# Antibody side chains against an ABM domain-containing protein

Target, an ABM domain-containing protein from Pseudomonadota: MPAKSFIAQLRTRPEKRADLIALQCELKQLVFTHEPDVLVYELFQSDQDPDLFQVIATFRDEAAYEKHMQIDFHDRLVPGILACVAEDMQLDFYQSLS

Starting antibody Fv: VH: QVQLQESGPGLVKPSETLSLTCTVSGFSVNFAKKHWVRQAPGKGLEWLGVIKYRAKTKYNTPFTSRLTISVDTSKNQFSLKLSSVTAADTAVYYCAREDIFYFDHWGQGTLVTVSS VL: EIVLTQSPDFQSVTPKEKVTITCRASQSVLVLLHWYQQKPDQSPKLLIKHASILQSGIPSRFSGSGSGTDFTLTINSLEAEDAATYYCQQGIGGRATFGQGTKLEIK

Predicted structure:
């Protein structure tokens, strides 16, 4: 089963920046506590634009990705994350080459 | 291409069980959150329930004692059973796929009439 | 249970007019409020997701706004094909509810 990776780009409203960081950090912590098949999950803030973020993730396979998207704490945290963004989140999928 | 299609009997007798199947294509029935929604003639949309990862379900409160939603992986289908039906259960029944809290794809709907 | 109340229930409108439909939630749904169009004998079609994001392929005359409890769908220059019933929907807590619907007819 091939690994599945994504890069999500989020642009926050300036007044919601701290809230986004807190929610994404909590989500990352729960991912590593509860989802052993998530191989990479990292949160990045742009050096050039403090309101621009990327979330990079690699899942062992498609089933691991689908679990992540449906697990209870994802349903709990993602609504608040979406309330922080200034535009639609961009979610793009990639193949891991190494 | 994602598609959903409802099938099942269009007529059900009162007190019996309404049974419908949604056949999906373009994605595995084990993936995504999958919903049943109905619409009585001349009325609005009514959410019935959802089935998601590992066959976990949630049902709209009025239906918790009568409704069962299940998955058949081998046929790429999910199903609805509603027991002890009355005329109030006459409706068009839709299956739908959820993407991040909204319904991005719907079946065409199937009318089920509850009548003696 | 979160109740969604739409206004108006019915509106007769003239082509090229601006139309505004509102949806009020009984408690906050954050931005998780979505709008659907349903034409007679058809399935609902998604127009707006997450309060204000236009779905791909939907004409730009449709727009949405709001957060929390008060939301608005706007049709900025109504066309004859927009005669339909419009529903709002929320998805908080892995459950869904719909507003009662707003029917638009062309005069």
């Amino acid at each position: 089963m091939p690994a599945k990776s994504f890069i999500a780009q989020l642009r926050t409203r300036p007044e919601k920046r701290a809230d986004l960081i807190a929610l994404q950090c909590e989500l990352k912590q729960l991912v590593f506590t509860h989802e052993p098949d998530v191989l990479v999950y990292e949160l990045f803030q742009s050096d050039q634009d403090p309101d621009l973020f990327q979330v990079i993730a690699t899942f062992r396979d498609e089933a691991a990705y689908e679990k992540h998207m449906q697990i209870d704490f994802h349903d709990r945290l993602v609504p608040g994350i979406l309330a922080c963004v200034a535009e639609d989140m961009q979610l793009d999928f990639y193949q891991s080459l190494s | 291409q994602v598609q959903l299609q409802e099938s099942g009997p269009g007529l059900v007798k009162p007190s019996e069980t309404l049974s419908l199947t949604c056949t999906v294509s373009g994605f595995s029935v084990n993936f995504a959150k999958k919903h049943w929604v109905r619409q009585a003639p001349g009325k609005g949309l009514e959410w019935l329930g959802v089935i998601k990862y590992r066959a976990k379900t949630k049902y709209n409160t009025p239906f918790t004692s009568r409704l069962t939603i299940s998955v058949d992986t081998s046929k790429n289908q999910f199903s609805l059973k509603l027991s002890s039906v009355t005329a109030a259960d006459t409706a068009v029944y839709y299956c739908a796929r959820e993407d991040i809290f909204y319904f991005d794809h719907w079946g065409q709907g199937t009318l089920v009439t509850v009548s003696s | 249970e979160i109740v969604l109340t739409q206004s108006p229930d019915f509106q007769s409108v003239t082509p090229k007019e601006k139309v505004t439909i509102t949806c009020r939630a009984s408690q906050s749904v954050l931005v998780l409020l979505h709008w659907y169009q349903q034409k007679p004998d058809q399935s609902p079609k998604l127009l707006i997701k997450h309060a204000s994001i236009l779905q791909s392929g939907i004409p730009s005359r449709f727009s949405g706004s709001g957060s929390g409890t008060d939301f608005t769908l706007t049709i900025n220059s109504l066309e004859a094909e927009d005669a339909a019933t419009y529903y709002c929907q929320q998805g908080i807590g892995g459950r869904a509810t719909f507003g009662q619907g707003t029917k638009l007819e062309i005069k």

The site comprised helical stretches of the target between E62 and A83, and a loop carrying D88. VH faced E62 through L82, while VL faced P79 through D88. Antibody residues are marked VH or VL and numbered sequentially along each chain; unmarked residues are the target's. All structures and binding outcomes here were predicted, not measured.

## VH CDR-H2 and target K67

The first candidate changed Y to L at position 53 of VH, and predicted binding was essentially unchanged. Tyrosine had rested against K67 and Q70. Leucine kept the K67 contact and a backbone hydrogen bond to Q70, but gave up the packing against Q70. Elsewhere, the salt bridge from VL K49 to D88 disappeared. The starting design was retained.

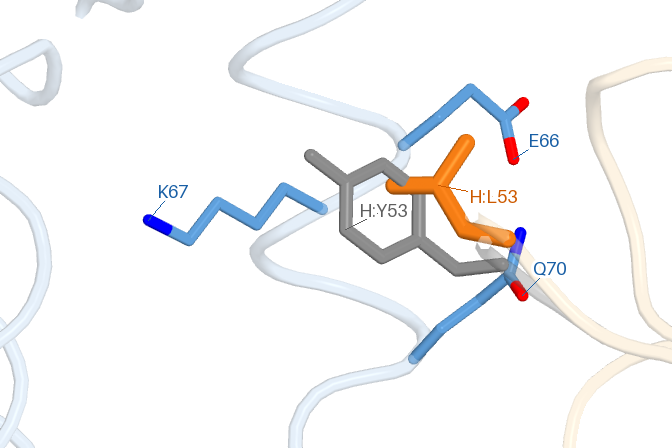
Y (gray) to L (orange) at VH position 53, with target E66, K67 and Q70 in blue. The close-ups each come from a single predicted structure, whose polar contacts are dashed; only those that persist from model to model count as bonds in the text.

## The VL framework and target D88

Changing K to N at position 49 of VL made the modelled interaction much weaker. This framework lysine had formed a salt bridge with D88, whereas the shorter, neutral asparagine made no lasting contact. VH F101 also lost its contact with V78.

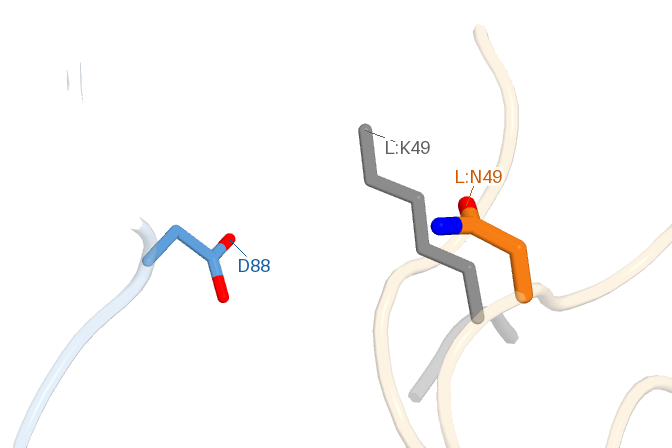
K to N at VL position 49, with target D88.

K to G at position 49 of VL greatly reduced predicted binding. Glycine also left the target untouched. Both replacements suggested that a long, positive side chain suited acidic D88, although the first candidate had lost the bridge without penalty, so that bond may not be the whole explanation. Lysine stayed.

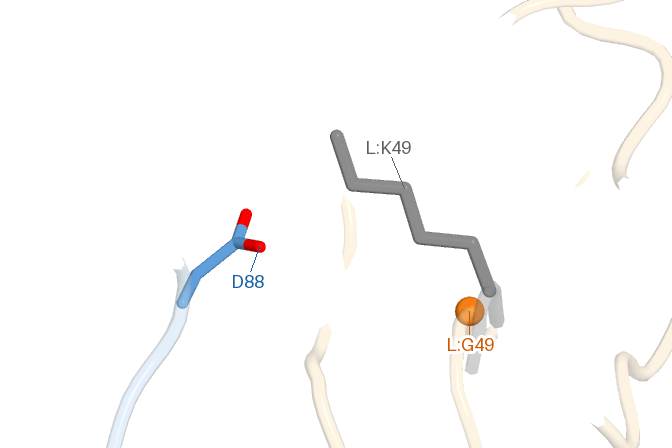
K to G at VL position 49, with target D88.

## VH CDR-H1 and target E62

With F to N at position 31 of VH, predicted binding stayed about level. Phenylalanine had lain against E62, A63 and E66; asparagine still touched E66 and hydrogen-bonded to E62. On this acidic surface, a polar bond plausibly made up for lost packing. The change was not kept.

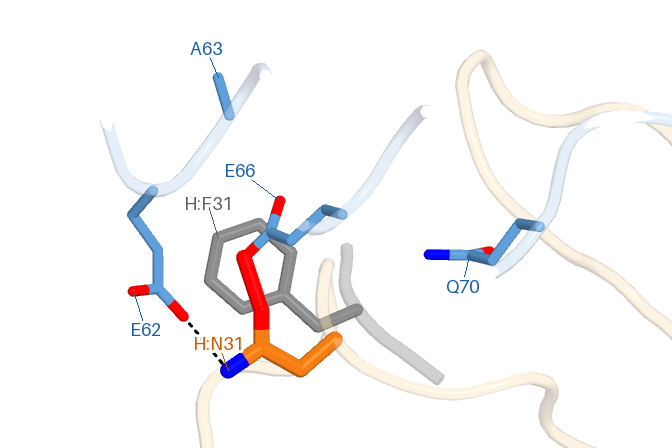
F to N at VH position 31, with target E62, A63, E66 and Q70.

## VL CDR-L2 and the target loop

I to F at position 53 of VL was predicted to stabilize the complex. Isoleucine had reached only D88, but the ring extended along V85, A86, E87 and D88, probably burying more of the loop under its flat face. This candidate became the best design so far.

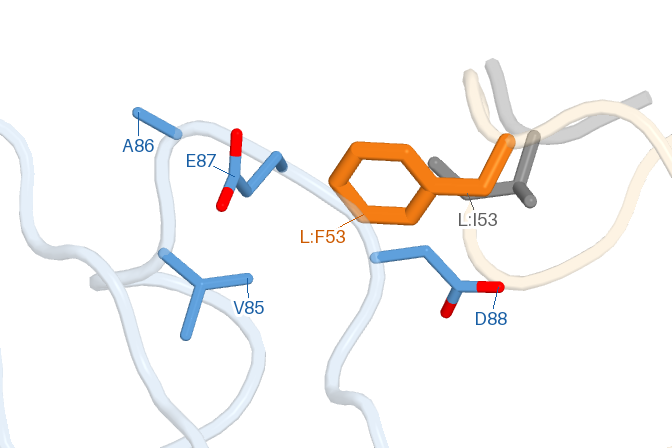
I to F at VL position 53, with target V85 through D88.

F to V at position 53 of VL had a strongly negative predicted effect. Contact shrank back to D88, supporting the idea that short, branched side chains could not span the loop. VL F53 was carried forward.

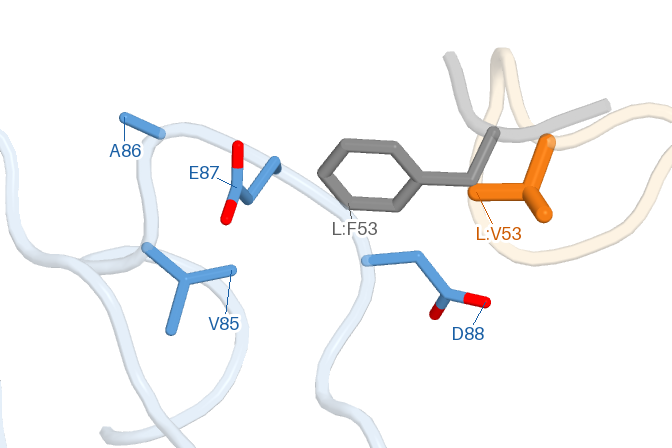
F to V at VL position 53, with target V85 through D88.

## VH CDR-H2 and target Q70

Y to L at position 53 of VH, now alongside VL F53, made no appreciable difference to predicted binding. Leucine again kept K67 and the backbone bond while losing packing against Q70. VH K52 also lost its hydrogen bond to the Q70 backbone. Tyrosine stayed.

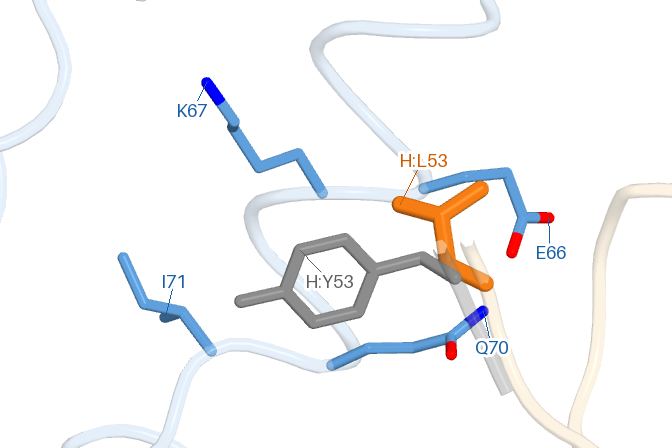
Y to L at VH position 53, with target E66, K67, Q70 and I71.

## VL CDR-L1 and VH CDR-H3 around target P79

V to E at position 31 of VL was predicted to diminish binding. Valine had covered L82 and A83. Glutamate kept A83 and gained a salt bridge to R13 but left L82, which also lost VH F101 and gained VL L32. The bridge probably did not repay the cost of placing a charge beside a nonpolar patch, and valine remained.

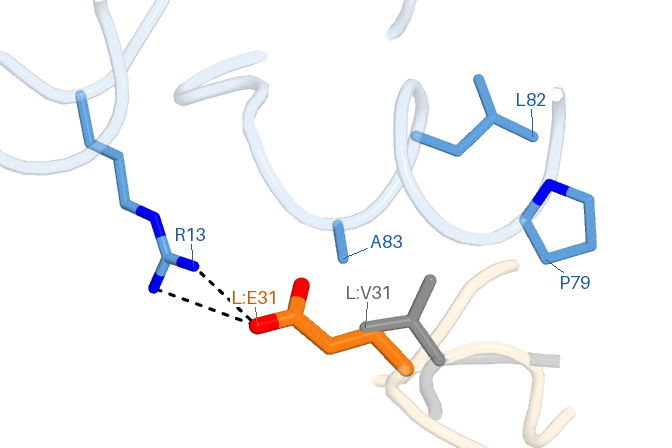
V to E at VL position 31, with target R13, P79, L82 and A83.

After F to H at position 101 of VH, the modelled interaction became far weaker. Phenylalanine had nestled against D75, V78, P79 and L82, while histidine only grazed D75 and P79. Its smaller, more polar ring seemed a poor match for this mostly hydrophobic surface.

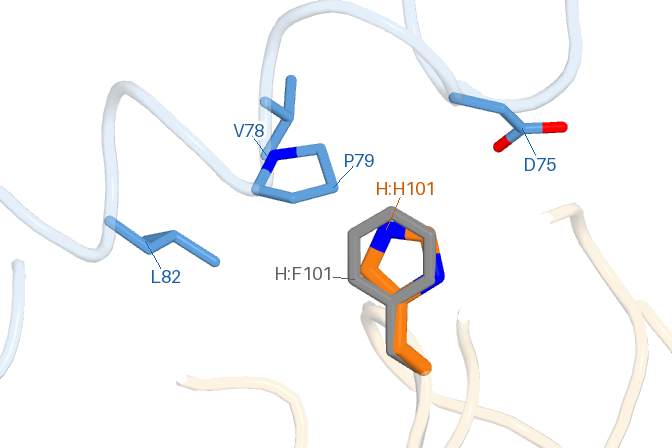
F to H at VH position 101, with target D75, V78, P79 and L82.

F to L at position 101 of VH sharply reduced predicted binding. Leucine held only P79, and its neighbours rearranged: VH I100 traded M69 for V78 and L82, VL L30 gained A83, and VL V31 lost L82. Hydrophobicity alone thus appeared insufficient without the size and shape of phenylalanine, which was retained.

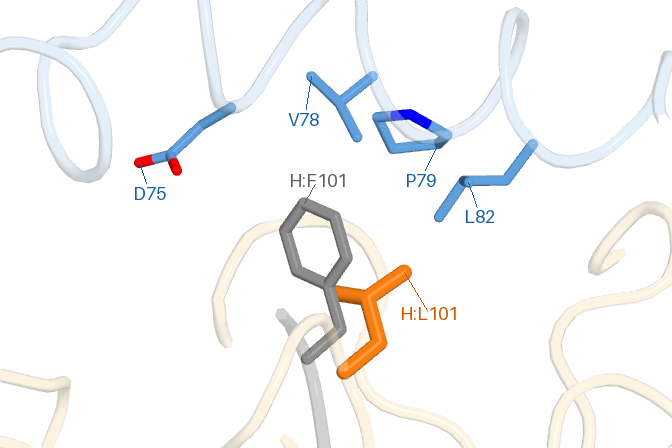
F to L at VH position 101, with target D75, V78, P79 and L82.

The predicted effect of L to G at position 32 of VL was roughly neutral. Removing the side chain ended its contact with P79, and VH F101 slipped off L82. However, VL I92 now met P79, perhaps compensating. The best design so far kept its leucine.

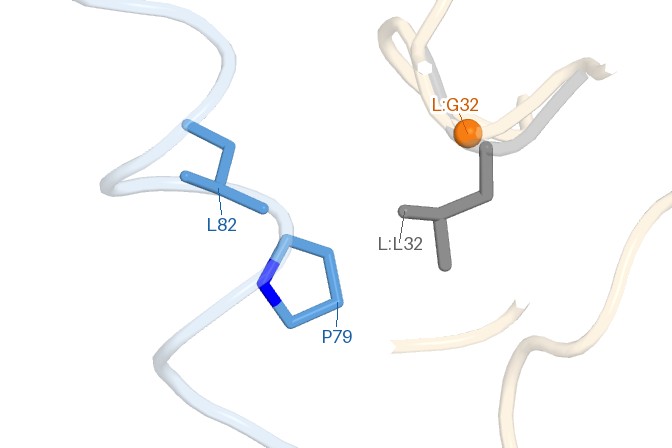
L to G at VL position 32, with target P79 and L82.

## VH CDR-H2 and target D75

K to N at position 52 of VH was predicted to destabilize the complex severely. Lysine had formed a salt bridge with D75 and a hydrogen bond to the Q70 backbone; asparagine merely brushed Q70. Since that hydrogen bond had been lost harmlessly before, the missing charge pair was the likelier cause. Lysine stayed.

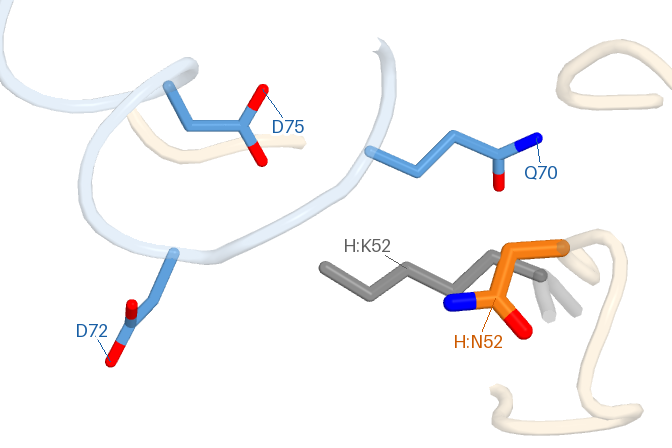
K to N at VH position 52, with target Q70, D72 and D75.

## VL CDR-L3 and target P79

I to Y at position 92 of VL improved predicted binding. In the best design so far, isoleucine had made no consistent contact with the target, and tyrosine only just reached P79. Aromatic rings often sit well against proline, but so light a touch did not fully explain the gain. VL Y92 was carried forward with VL F53.

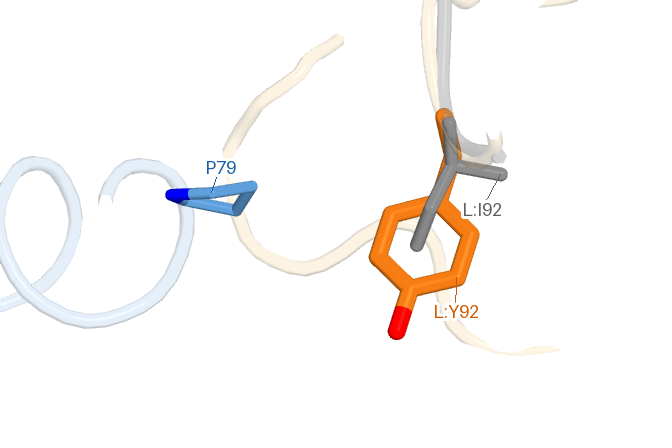
I to Y at VL position 92, with target P79.

## VH CDR-H2 and CDR-H3 around target K67 and M69

Y to L at position 53 of VH, with VL Y92 present, left predicted binding about the same. As before, packing against Q70 vanished while the K67 contact and backbone bond survived. The change was set aside.

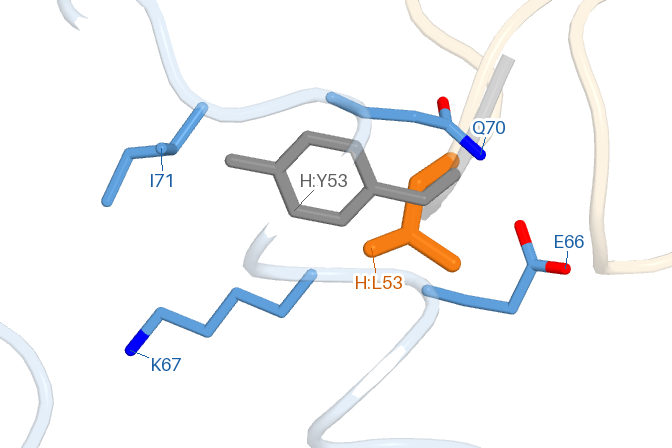
Y to L at VH position 53, with target E66, K67, Q70 and I71.

I to W at position 100 of VH was predicted to boost binding. Isoleucine had touched only M69. Tryptophan kept that contact and reached H74 and V78 in the helical region, M89 in the loop and L91 on a strand. Its broad indole ring likely filled a largely hydrophobic space between them. This became the best design so far.

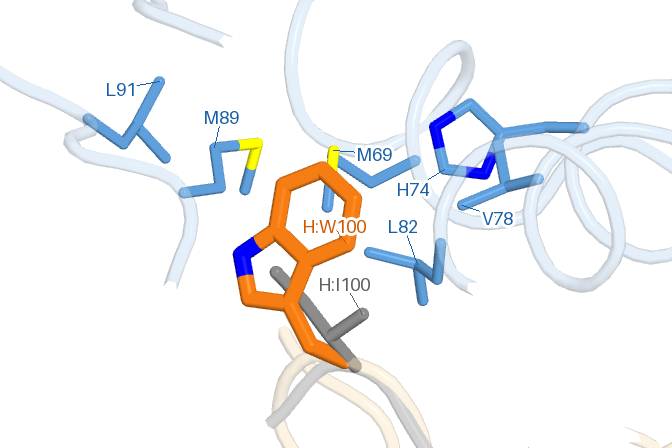
I to W at VH position 100, with target M69, H74, V78, L82, M89 and L91.

With VH W100 in place, Y to L at position 53 of VH left the modelled interaction about as strong. Leucine kept and lost the same contacts as before, and VH R54 came close to the similarly charged K67 without evident cost. Tyrosine was retained.

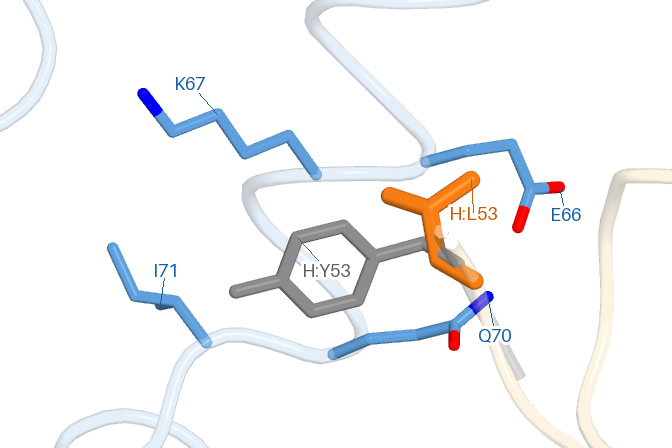
Y to L at VH position 53, with target E66, K67, Q70 and I71.

## The whole interface

The best design overall combined I to F at position 53 of VL, I to Y at position 92 of VL and I to W at position 100 of VH. Its predicted binding was far stronger than the starting design's, and its interface was modelled with confidence. VL Y92 now rested against P79, and VL H50 against L82.

Final design: VH: QVQLQESGPGLVKPSETLSLTCTVSGFSVNFAKKHWVRQAPGKGLEWLGVIKYRAKTKYNTPFTSRLTISVDTSKNQFSLKLSSVTAADTAVYYCAREDWFYFDHWGQGTLVTVSS VL: EIVLTQSPDFQSVTPKEKVTITCRASQSVLVLLHWYQQKPDQSPKLLIKHASFLQSGIPSRFSGSGSGTDFTLTINSLEAEDAATYYCQQGYGGRATFGQGTKLEIK

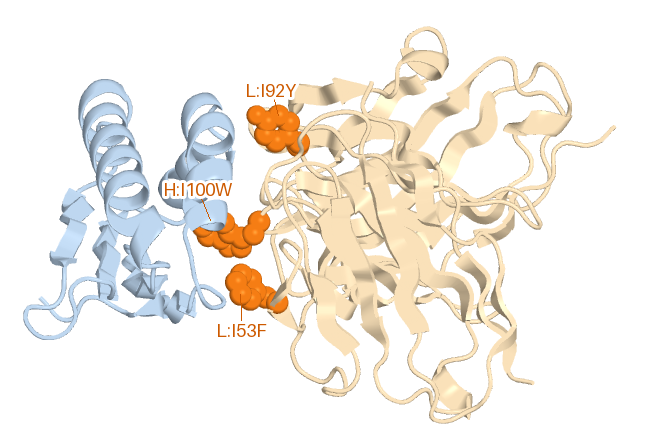
The final complex, with the target pale blue, the binder pale orange and side chains that differ from the start as orange spheres.

The predictions favored aromatic side chains across the nonpolar face and adjoining loop: VH W100 between M69 and L91, VH F101 against V78, P79 and L82, VL F53 along V85 through D88, and VL Y92 beside P79. They also favored long, positive side chains opposite aspartates, with VH K52 at D75 and VL K49 at D88. VH K33 paired with D75 too, but was never varied.

VH positions 31 and 53 and VL position 32 tolerated the replacements tried. The changes to avoid, by these predictions, were swapping VH K52 or VL K49 for short neutral residues, shrinking VH F101 or VL F53, and placing an acidic side chain at VL position 31.